# Nanobody mutations against a Sphingomonadaceae VOC family protein

The target, a VOC family protein from Sphingomonadaceae: MSRLYGNAIQAGYLVEALEPAIAFWTGTLGIGPFFVMPPPQFAWLRHDGQETERTDIIGQVALAQSGDIQIELIVPGPDASTYRDFLAGGGRGMHHLGMASDRFDDQRSAAIASGMTVATEGATQRTRFAYLQPPPDAPGPIIELIDMVPVMTEIYERVRAASQGWDGRDPMRAY

The starting nanobody (both chains are numbered sequentially): QVQLQESGGGLVQAGGSLRLSCAASGNTSSITTMGWYRQAPGKEREFVAAIFRSGKTNYADSVKGRFTISRDNAKNTVYLQMNSLKPEDTAVYYCASNSSDYWGQGTQVTVSS

Structure prediction before any mutation:
């Protein structure tokens, strides 16, 4: 648990294609099943401090649970985002730690006051989120604050329940 | 500073229609995305619809095909046309400037069976 930002509950990965990535995670790593989530419907999006109507930042997303950590696989969309910036900077694989925020506005403000920068943030039909980048010289991860409203808790519990005692069958499911 | 004022709520029979309006005033040049949310008694506030300055729209699955959000940028007004209303649409409807976190006071919609 972060004393400041809640529990680290998610490891987010950028992948080129969802099916091969799911095959690796379920087959080689034994983590699954994965739920392919409905596309996000943005209420608003801000990138680099600028509100934007170019909201195609997530092409596909799938979730699975491994014990206490959720694995999120993201195929980025073509529009500008923290995902595209990460790739353009030579980053590959793990992109962020997702934090279960229960005081979203306060925690976002505290992160900014501590020197982190909001790279991408927004709201979808499900919840609010904010991607926070560490200062340029700090050796730290990108953090996603995820506003843990009841609908998010319900989604995550369903994904977790499917992982308990999973026998390796039906590894890729529609949510 | 932006002020949002909803109007058009009321009582309607199932299968009927209502049109909500949300007028924005104040520093409205900073507004790009407007939306509607609703909250039924004992439930969490939920997203209904959003409209961008360009006219692009997004809808919650529960209202797609029945509700239409629209915008008159010259009047700084956003509308929600609600057709084929169901008792489960009963809620307080809130207008919001999504990116600026401004909210209206809400307007009650009640759909009788």
């Amino acid at each position: 648990m972060s004393r400041l930002y809640g529990n680290a509950i998610q490891a987010g990965y950028l992948v080129e294609a969802l099916e091969p990535a799911i095959a690796f995670w379920t087959g080689t790593l034994g983590i699954g099943p994965f739920f392919v989530m409905p596309p996000p419907q943005f209420a608003w999006l801000r990138h680099d401090g600028q509100e934007t109507e170019r909201t195609d930042i997530i092409g596909q997303v799938a979730l699975a649970q491994s014990g206490d950590i959720q694995i999120e696989l993201i195929v980025p969309g073509p529009d500008a985002s923290t995902y595209r910036d990460f790739l353009a900077g030579g980053g590959r694989g793990m992109h962020h730690l997702g934090m279960a925020s229960d005081r979203f506005d306060d925690q976002r403000s505290a992160a900014i006051a501590s020197g982190m920068t909001v790279a991408t943030e927004g709201a979808t039909q499900r919840t609010r989120f904010a991607y926070l980048q560490p200062p340029p010289d700090a050796p730290g991860p990108i953090i996603e604050l995820i506003d843990m409203v009841p609908v998010m808790t319900e989604i995550y519990e369903r994904v977790r329940a499917a992982s308990q005692g999973w026998d390796g069958r039906d590894p890729m499911r529609a949510y | 500073q932006v002020q949002l004022q909803e109007s058009g709520g009321g009582l309607v029979q199932a299968g009927g229609s209502l049109r909500l309006s949300c007028a924005a005033s104040g520093n409205t040049s900073s507004i790009t995305t407007m939306g509607w949310y609703r909250q039924a008694p004992g439930k969490e506030r939920e997203f209904v619809a959003a409209i961008f300055r360009s006219g692009k729209t997004n809808y919650a699955d529960s209202v797609k095909g029945r509700f239409t959000i629209s915008r008159d940028n010259a009047k700084n007004t956003v509308y929600l046309q609600m057709n084929s209303l169901k008792p489960e649409d009963t809620a307080v409807y809130y207008c919001a400037s999504n990116s600026s976190d401004y909210w209206g006071q809400g307007t009650q919609v009640t759909v009788s069976s």

All structures and outcomes here are computer predictions, and none was confirmed by experiment.

## K56N

With K56N, the modelled interface deteriorated. K56, in the nanobody's CDR2, had hydrogen-bonded to target T55, and the mutant had no reliable pose. Asparagine can also donate hydrogen bonds, but it may have been too short to reach. The starting sequence remained the working design.

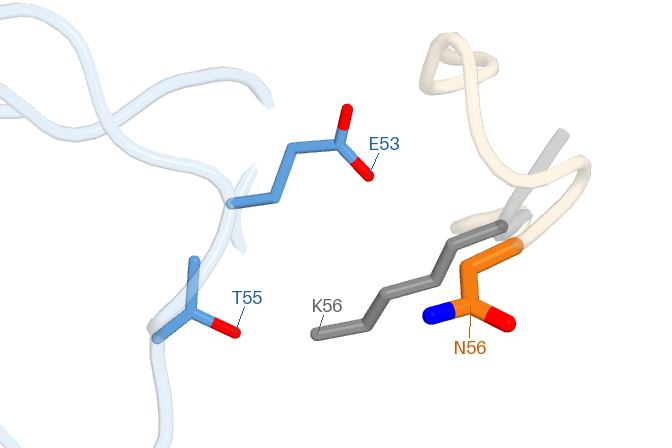
K56N beside target E53 and T55, with the old side chain in gray, the new one in orange and target residues in blue. Here and below, any dashes link polar atoms that lie close in one sampled model; a bond that most other predictions lack is treated as absent in the text.

## N98G

N98G, in CDR3, improved the modelled interface and became the working design. The asparagine had hydrogen-bonded to the backbone of target A43 and rested against target W44. Glycine kept only the existing hydrogen bond from its own backbone to W44. Lost contacts don't explain a gain, but removing the side chain may have eased crowding or backbone strain.

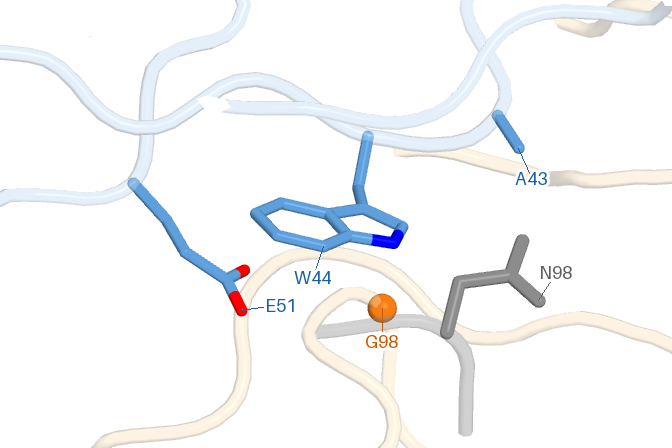
N98G with target A43, W44 and E51.

## S99I

The model judged S99I much less likely to bind, and it was dropped. S99, in CDR3, had touched target W44 and hydrogen-bonded to target R46 and E51. Isoleucine gave no trustworthy pose, perhaps because a branched, greasy group fitted badly beside those charged residues.

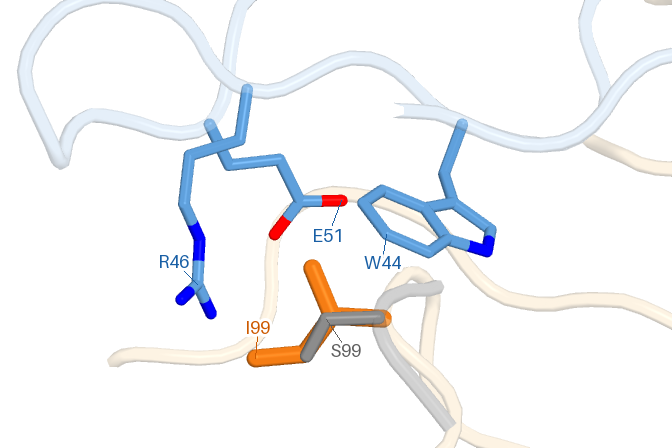
S99I near target W44, R46 and E51.

## G98E

G98E made the modelled interface worse, so glycine stayed. The glycine's backbone had bonded to target W44, whereas the mutant could not be placed with confidence. Glutamate may have been too bulky, and its negative charge could also have been unwelcome near target E51.

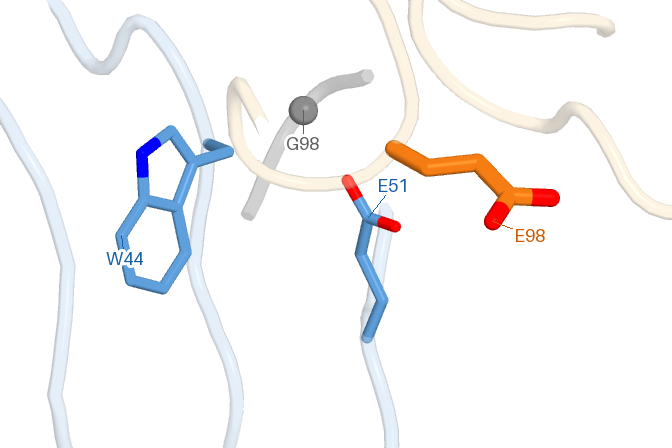
G98E alongside target W44 and E51.

## S54H

S54H was less likely to bind, by the model, and was discarded. S54, in CDR2, had hydrogen-bonded to target E53 through both backbone and side chain. No dependable pose emerged with histidine, whose ring may have obstructed that close approach.

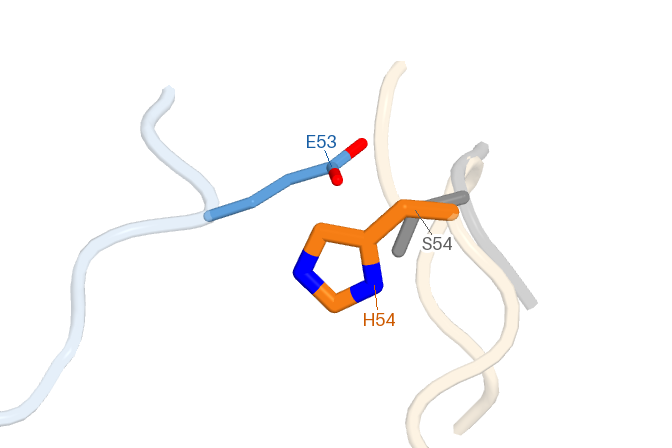
S54H next to target E53.

## A50I

The modelled interface deteriorated sharply with A50I, and the working design kept alanine. This CDR2 residue had sat against target A43. The mutant's pose was uncertain, but two methyl groups in contact plausibly left little room for isoleucine.

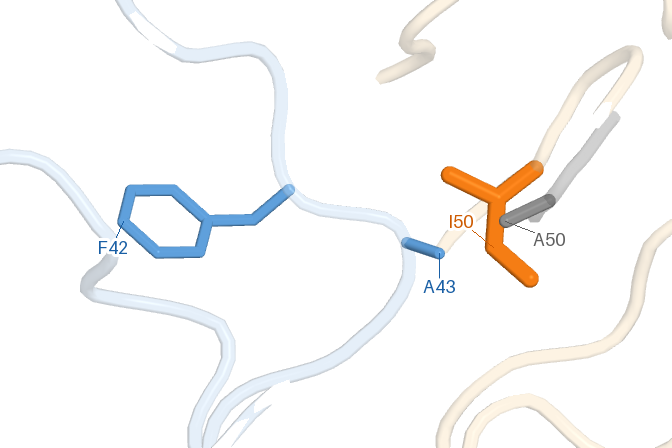
A50I facing target F42 and A43.

## G98L

G98L was far less likely to bind, according to the model, and was rejected. The glycine's backbone bond to target W44 gave way to a complex with no credible pose. Since asparagine, glutamate and uncharged leucine all trailed glycine, space or backbone flexibility seemed to matter more than charge.

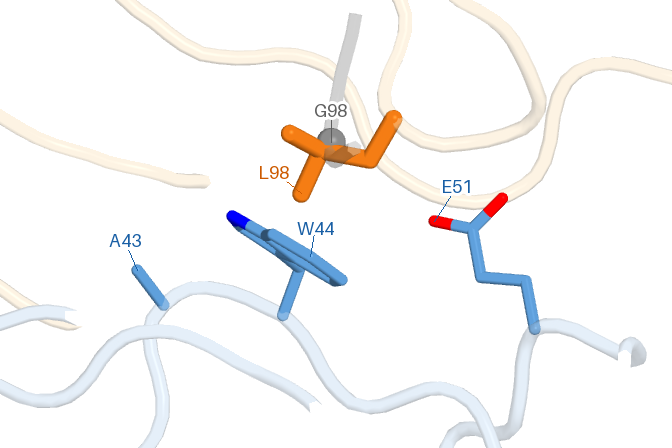
G98L among target A43, W44 and E51.

## S54V

S54V worsened the modelled interface and was not kept. Valine preserved the backbone hydrogen bond to target E53 but replaced the serine's side-chain bond with simple packing, and nanobody T32 also came against E53. As with histidine, extra bulk beside this glutamate may have been the problem.

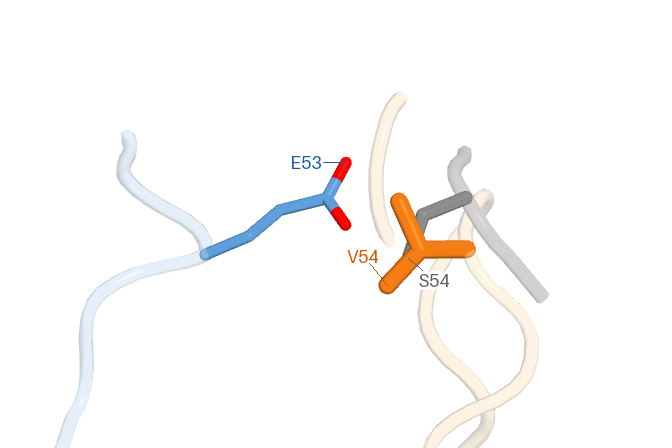
S54V against target E53.

## N58T

N58T, in CDR2, greatly improved the modelled interface and joined N98G in the working design. Like asparagine, threonine packed against target Q41 and F42 and hydrogen-bonded to the F42 backbone, but it also touched target Q125. Nanobody framework residue D61 gained a salt bridge to target R126. Threonine's hydroxyl and methyl probably let it bond and pack in less space, helping this edge of the interface close.

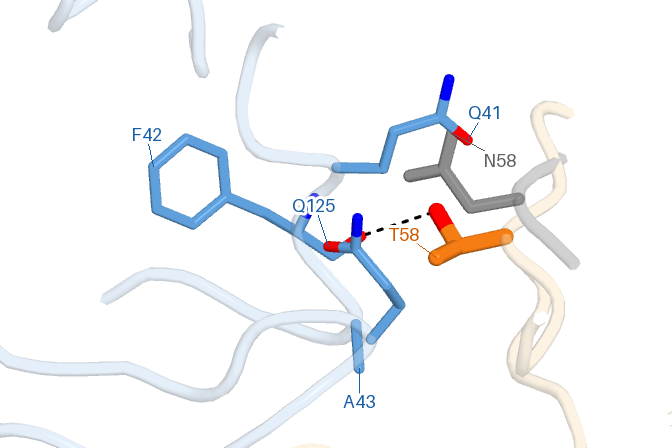
N58T with target Q41, F42, A43 and Q125.

## S54G

S54G left the modelled interface essentially unchanged, so serine stayed. Glycine lost the side-chain hydrogen bond to target E53 but retained the backbone one, while nanobody T32 picked up contact with E53. The hydroxyl therefore looked dispensable, which suggested that histidine and valine had suffered from their size.

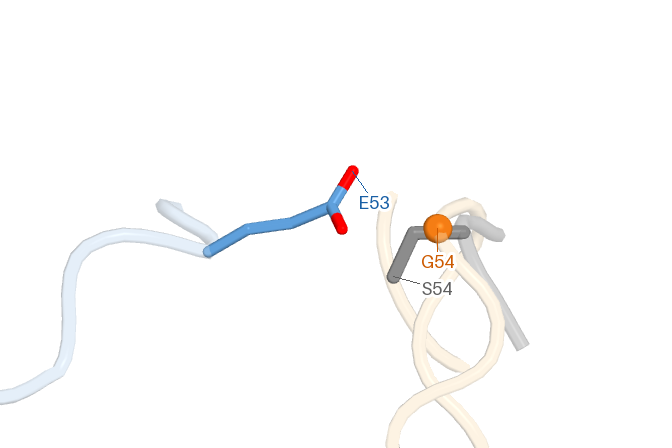
S54G beside target E53.

## A50I with N58T in place

On the updated working design, A50I again made the modelled interface much worse and was dropped. This time there was a usable pose: isoleucine touched target A43, as alanine had, but nanobody S99 lost its backbone hydrogen bond to target E51. The larger side chain may have wedged the surfaces apart.

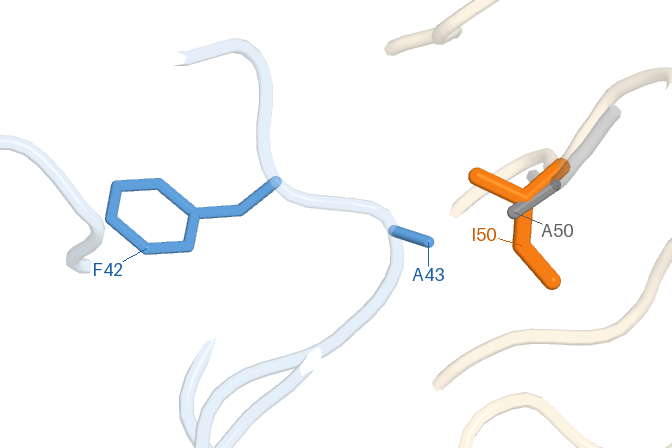
A50I near target F42 and A43.

## T33Y

By the model, T33Y was much less likely to bind, and threonine was retained. T33, in CDR1, had only grazed target A43, W44 and E51, and the tyrosine mutant had no convincing pose. Light contact evidently did not guarantee room for an aromatic ring.

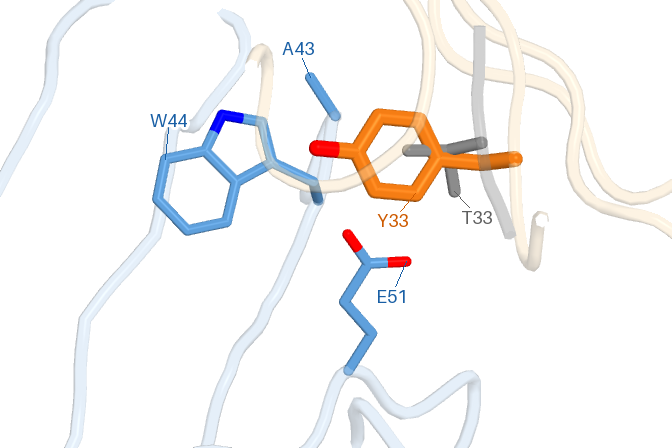
T33Y with target A43, W44 and E51.

## S99F

S99F caused a large deterioration in the modelled interface and was set aside. Phenylalanine lay against target R46 and E51 and kept the backbone bond to E51, but lost the serine's side-chain bond to E51 and its contact with target W44. The salt bridge between nanobody D101 and target R46 also disappeared. Like isoleucine, the ring probably intruded on this charged patch.

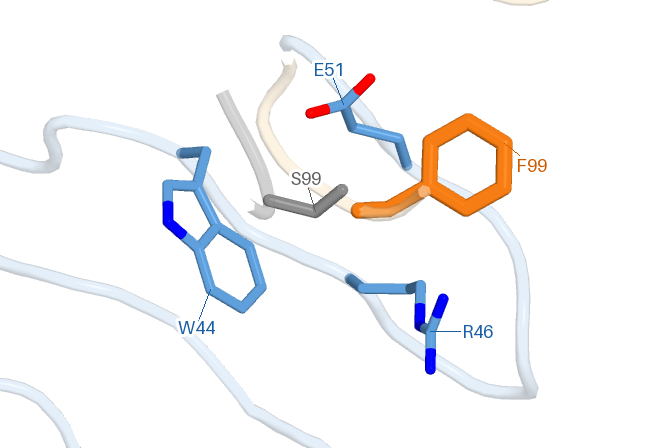
S99F among target W44, R46 and E51.

## F52Y

The modelled interface deteriorated with F52Y, so the working design was unchanged. Nanobody F52, in CDR2, had packed against target A43, E53 and T55. Tyrosine kept the last two and added a hydrogen bond to the backbone of target F42, but lost the A43 contact. That bond may not have repaid the cost of burying a hydroxyl and disturbing the packing.

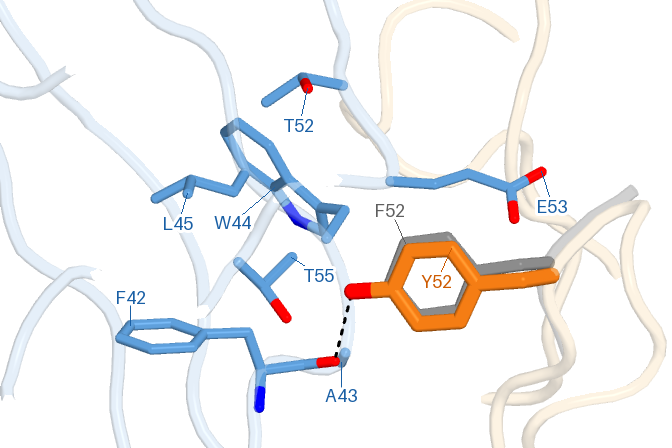
F52Y surrounded by target F42, A43, W44, L45, T52, E53 and T55.

## S99G

S99G was more likely to bind, by the model, and entered the working design. Serine had packed against target W44 and hydrogen-bonded to target E51, while glycine merely brushed W44, R46 and E51. The contacts alone don't account for the gain. Together with the isoleucine and phenylalanine results, it suggested that a compact, flexible CDR3 was worth more than the serine's bonds.

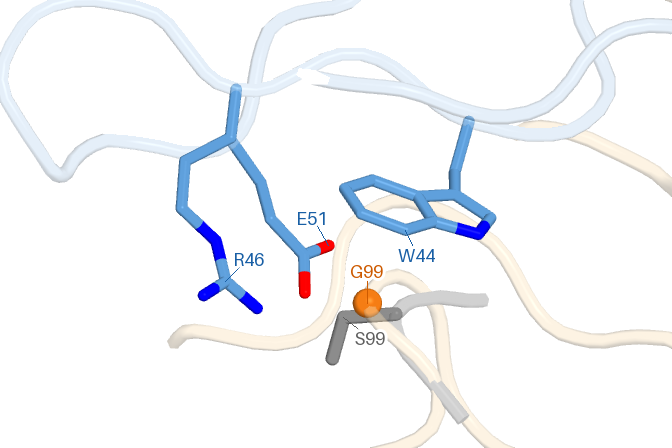
S99G near target W44, R46 and E51.

## S100W

S100W made no real difference to the modelled interface and was not carried forward. S100, in CDR3, had scarcely reached target W44. Tryptophan packed against it, and nanobody G98 gained a backbone hydrogen bond to target R46. This position apparently had room for bulk, though why the added contacts brought no benefit was unclear.

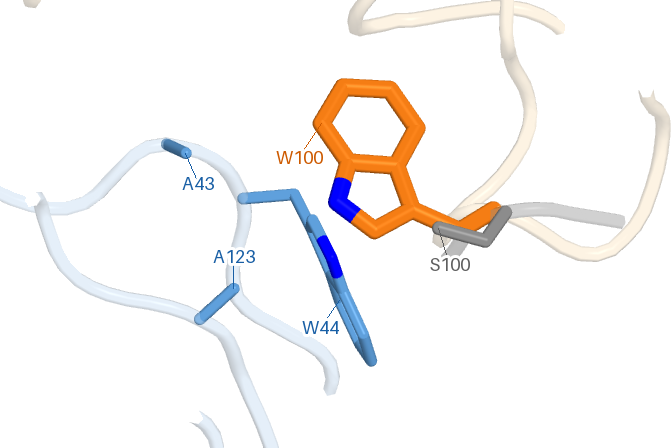
S100W with target A43, W44 and A123.

## T32V+S54G

With T32V+S54G the modelled interface improved, and both mutations entered the working design. In CDR1, T32 had touched target E51 and bonded to it through the backbone. Valine lost that bond but packed along target E51, T52 and E53. G54 kept only its backbone bond to target E53, and nanobody R53 lost its own.

S54G alone had been neutral, hinting that the valine's broader packing helped. However, that test preceded S99G and T32V was never tried alone, so neither mutation could take sole credit.

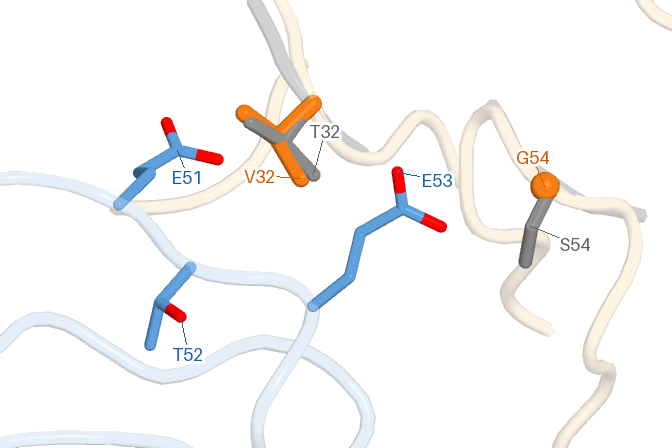
T32V+S54G alongside target E51, T52 and E53.

## The resulting design

The best design overall carried T32V+S54G+N58T+N98G+S99G. Its interface was confidently predicted, and it was far more likely to bind than the starting nanobody, by the model.

Final sequence: QVQLQESGGGLVQAGGSLRLSCAASGNTSSIVTMGWYRQAPGKEREFVAAIFRGGKTTYADSVKGRFTISRDNAKNTVYLQMNSLKPEDTAVYYCASGGSDYWGQGTQVTVSS

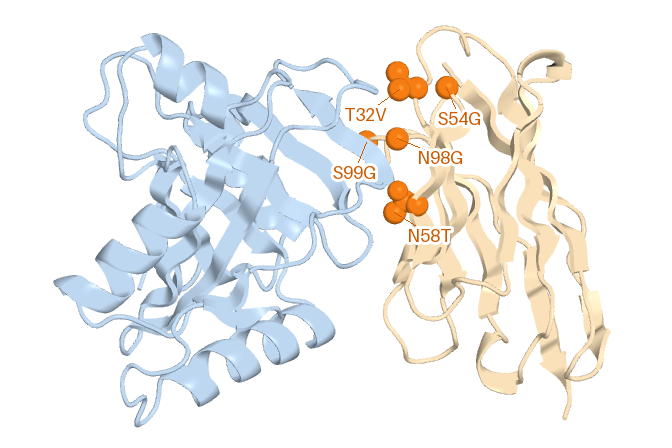
The whole final complex, with the target in pale blue, the nanobody in pale orange and side chains that differ from the start as orange spheres.

## What this target wants from a binder

The predictions favored close packing around target A43 and W44. Nanobody T33 met W44, F47 and A50 met A43, and F52 spanned target F42, A43, W44, E53 and T55. Position 50 did best with small alanine, 33 with threonine, and 52 with an aromatic ring lacking a hydroxyl.

Threonine at nanobody position 58 gave the largest predicted gain, bonding to the target's F42 backbone and packing against its Q41, F42 and Q125. Long, polar K56 reached target T55, while acidic D61 and D101 paired with target R126 and R46, although D101 also sat near like-charged target E51. F47, D61 and D101 were never varied, so their importance rested on contacts alone.

Along target E51 to E53, the model favored valine at nanobody position 32 paired with glycine at 54, where serine was also tolerated. In CDR3, it preferred glycine at both 98 and 99.

The predictions argued against larger side chains at nanobody positions 33, 50, 54, 98 and 99, against shortening K56 to asparagine, and against tyrosine at 52. They also cautioned against chasing hydrogen bonds, since several improving mutants gave them up.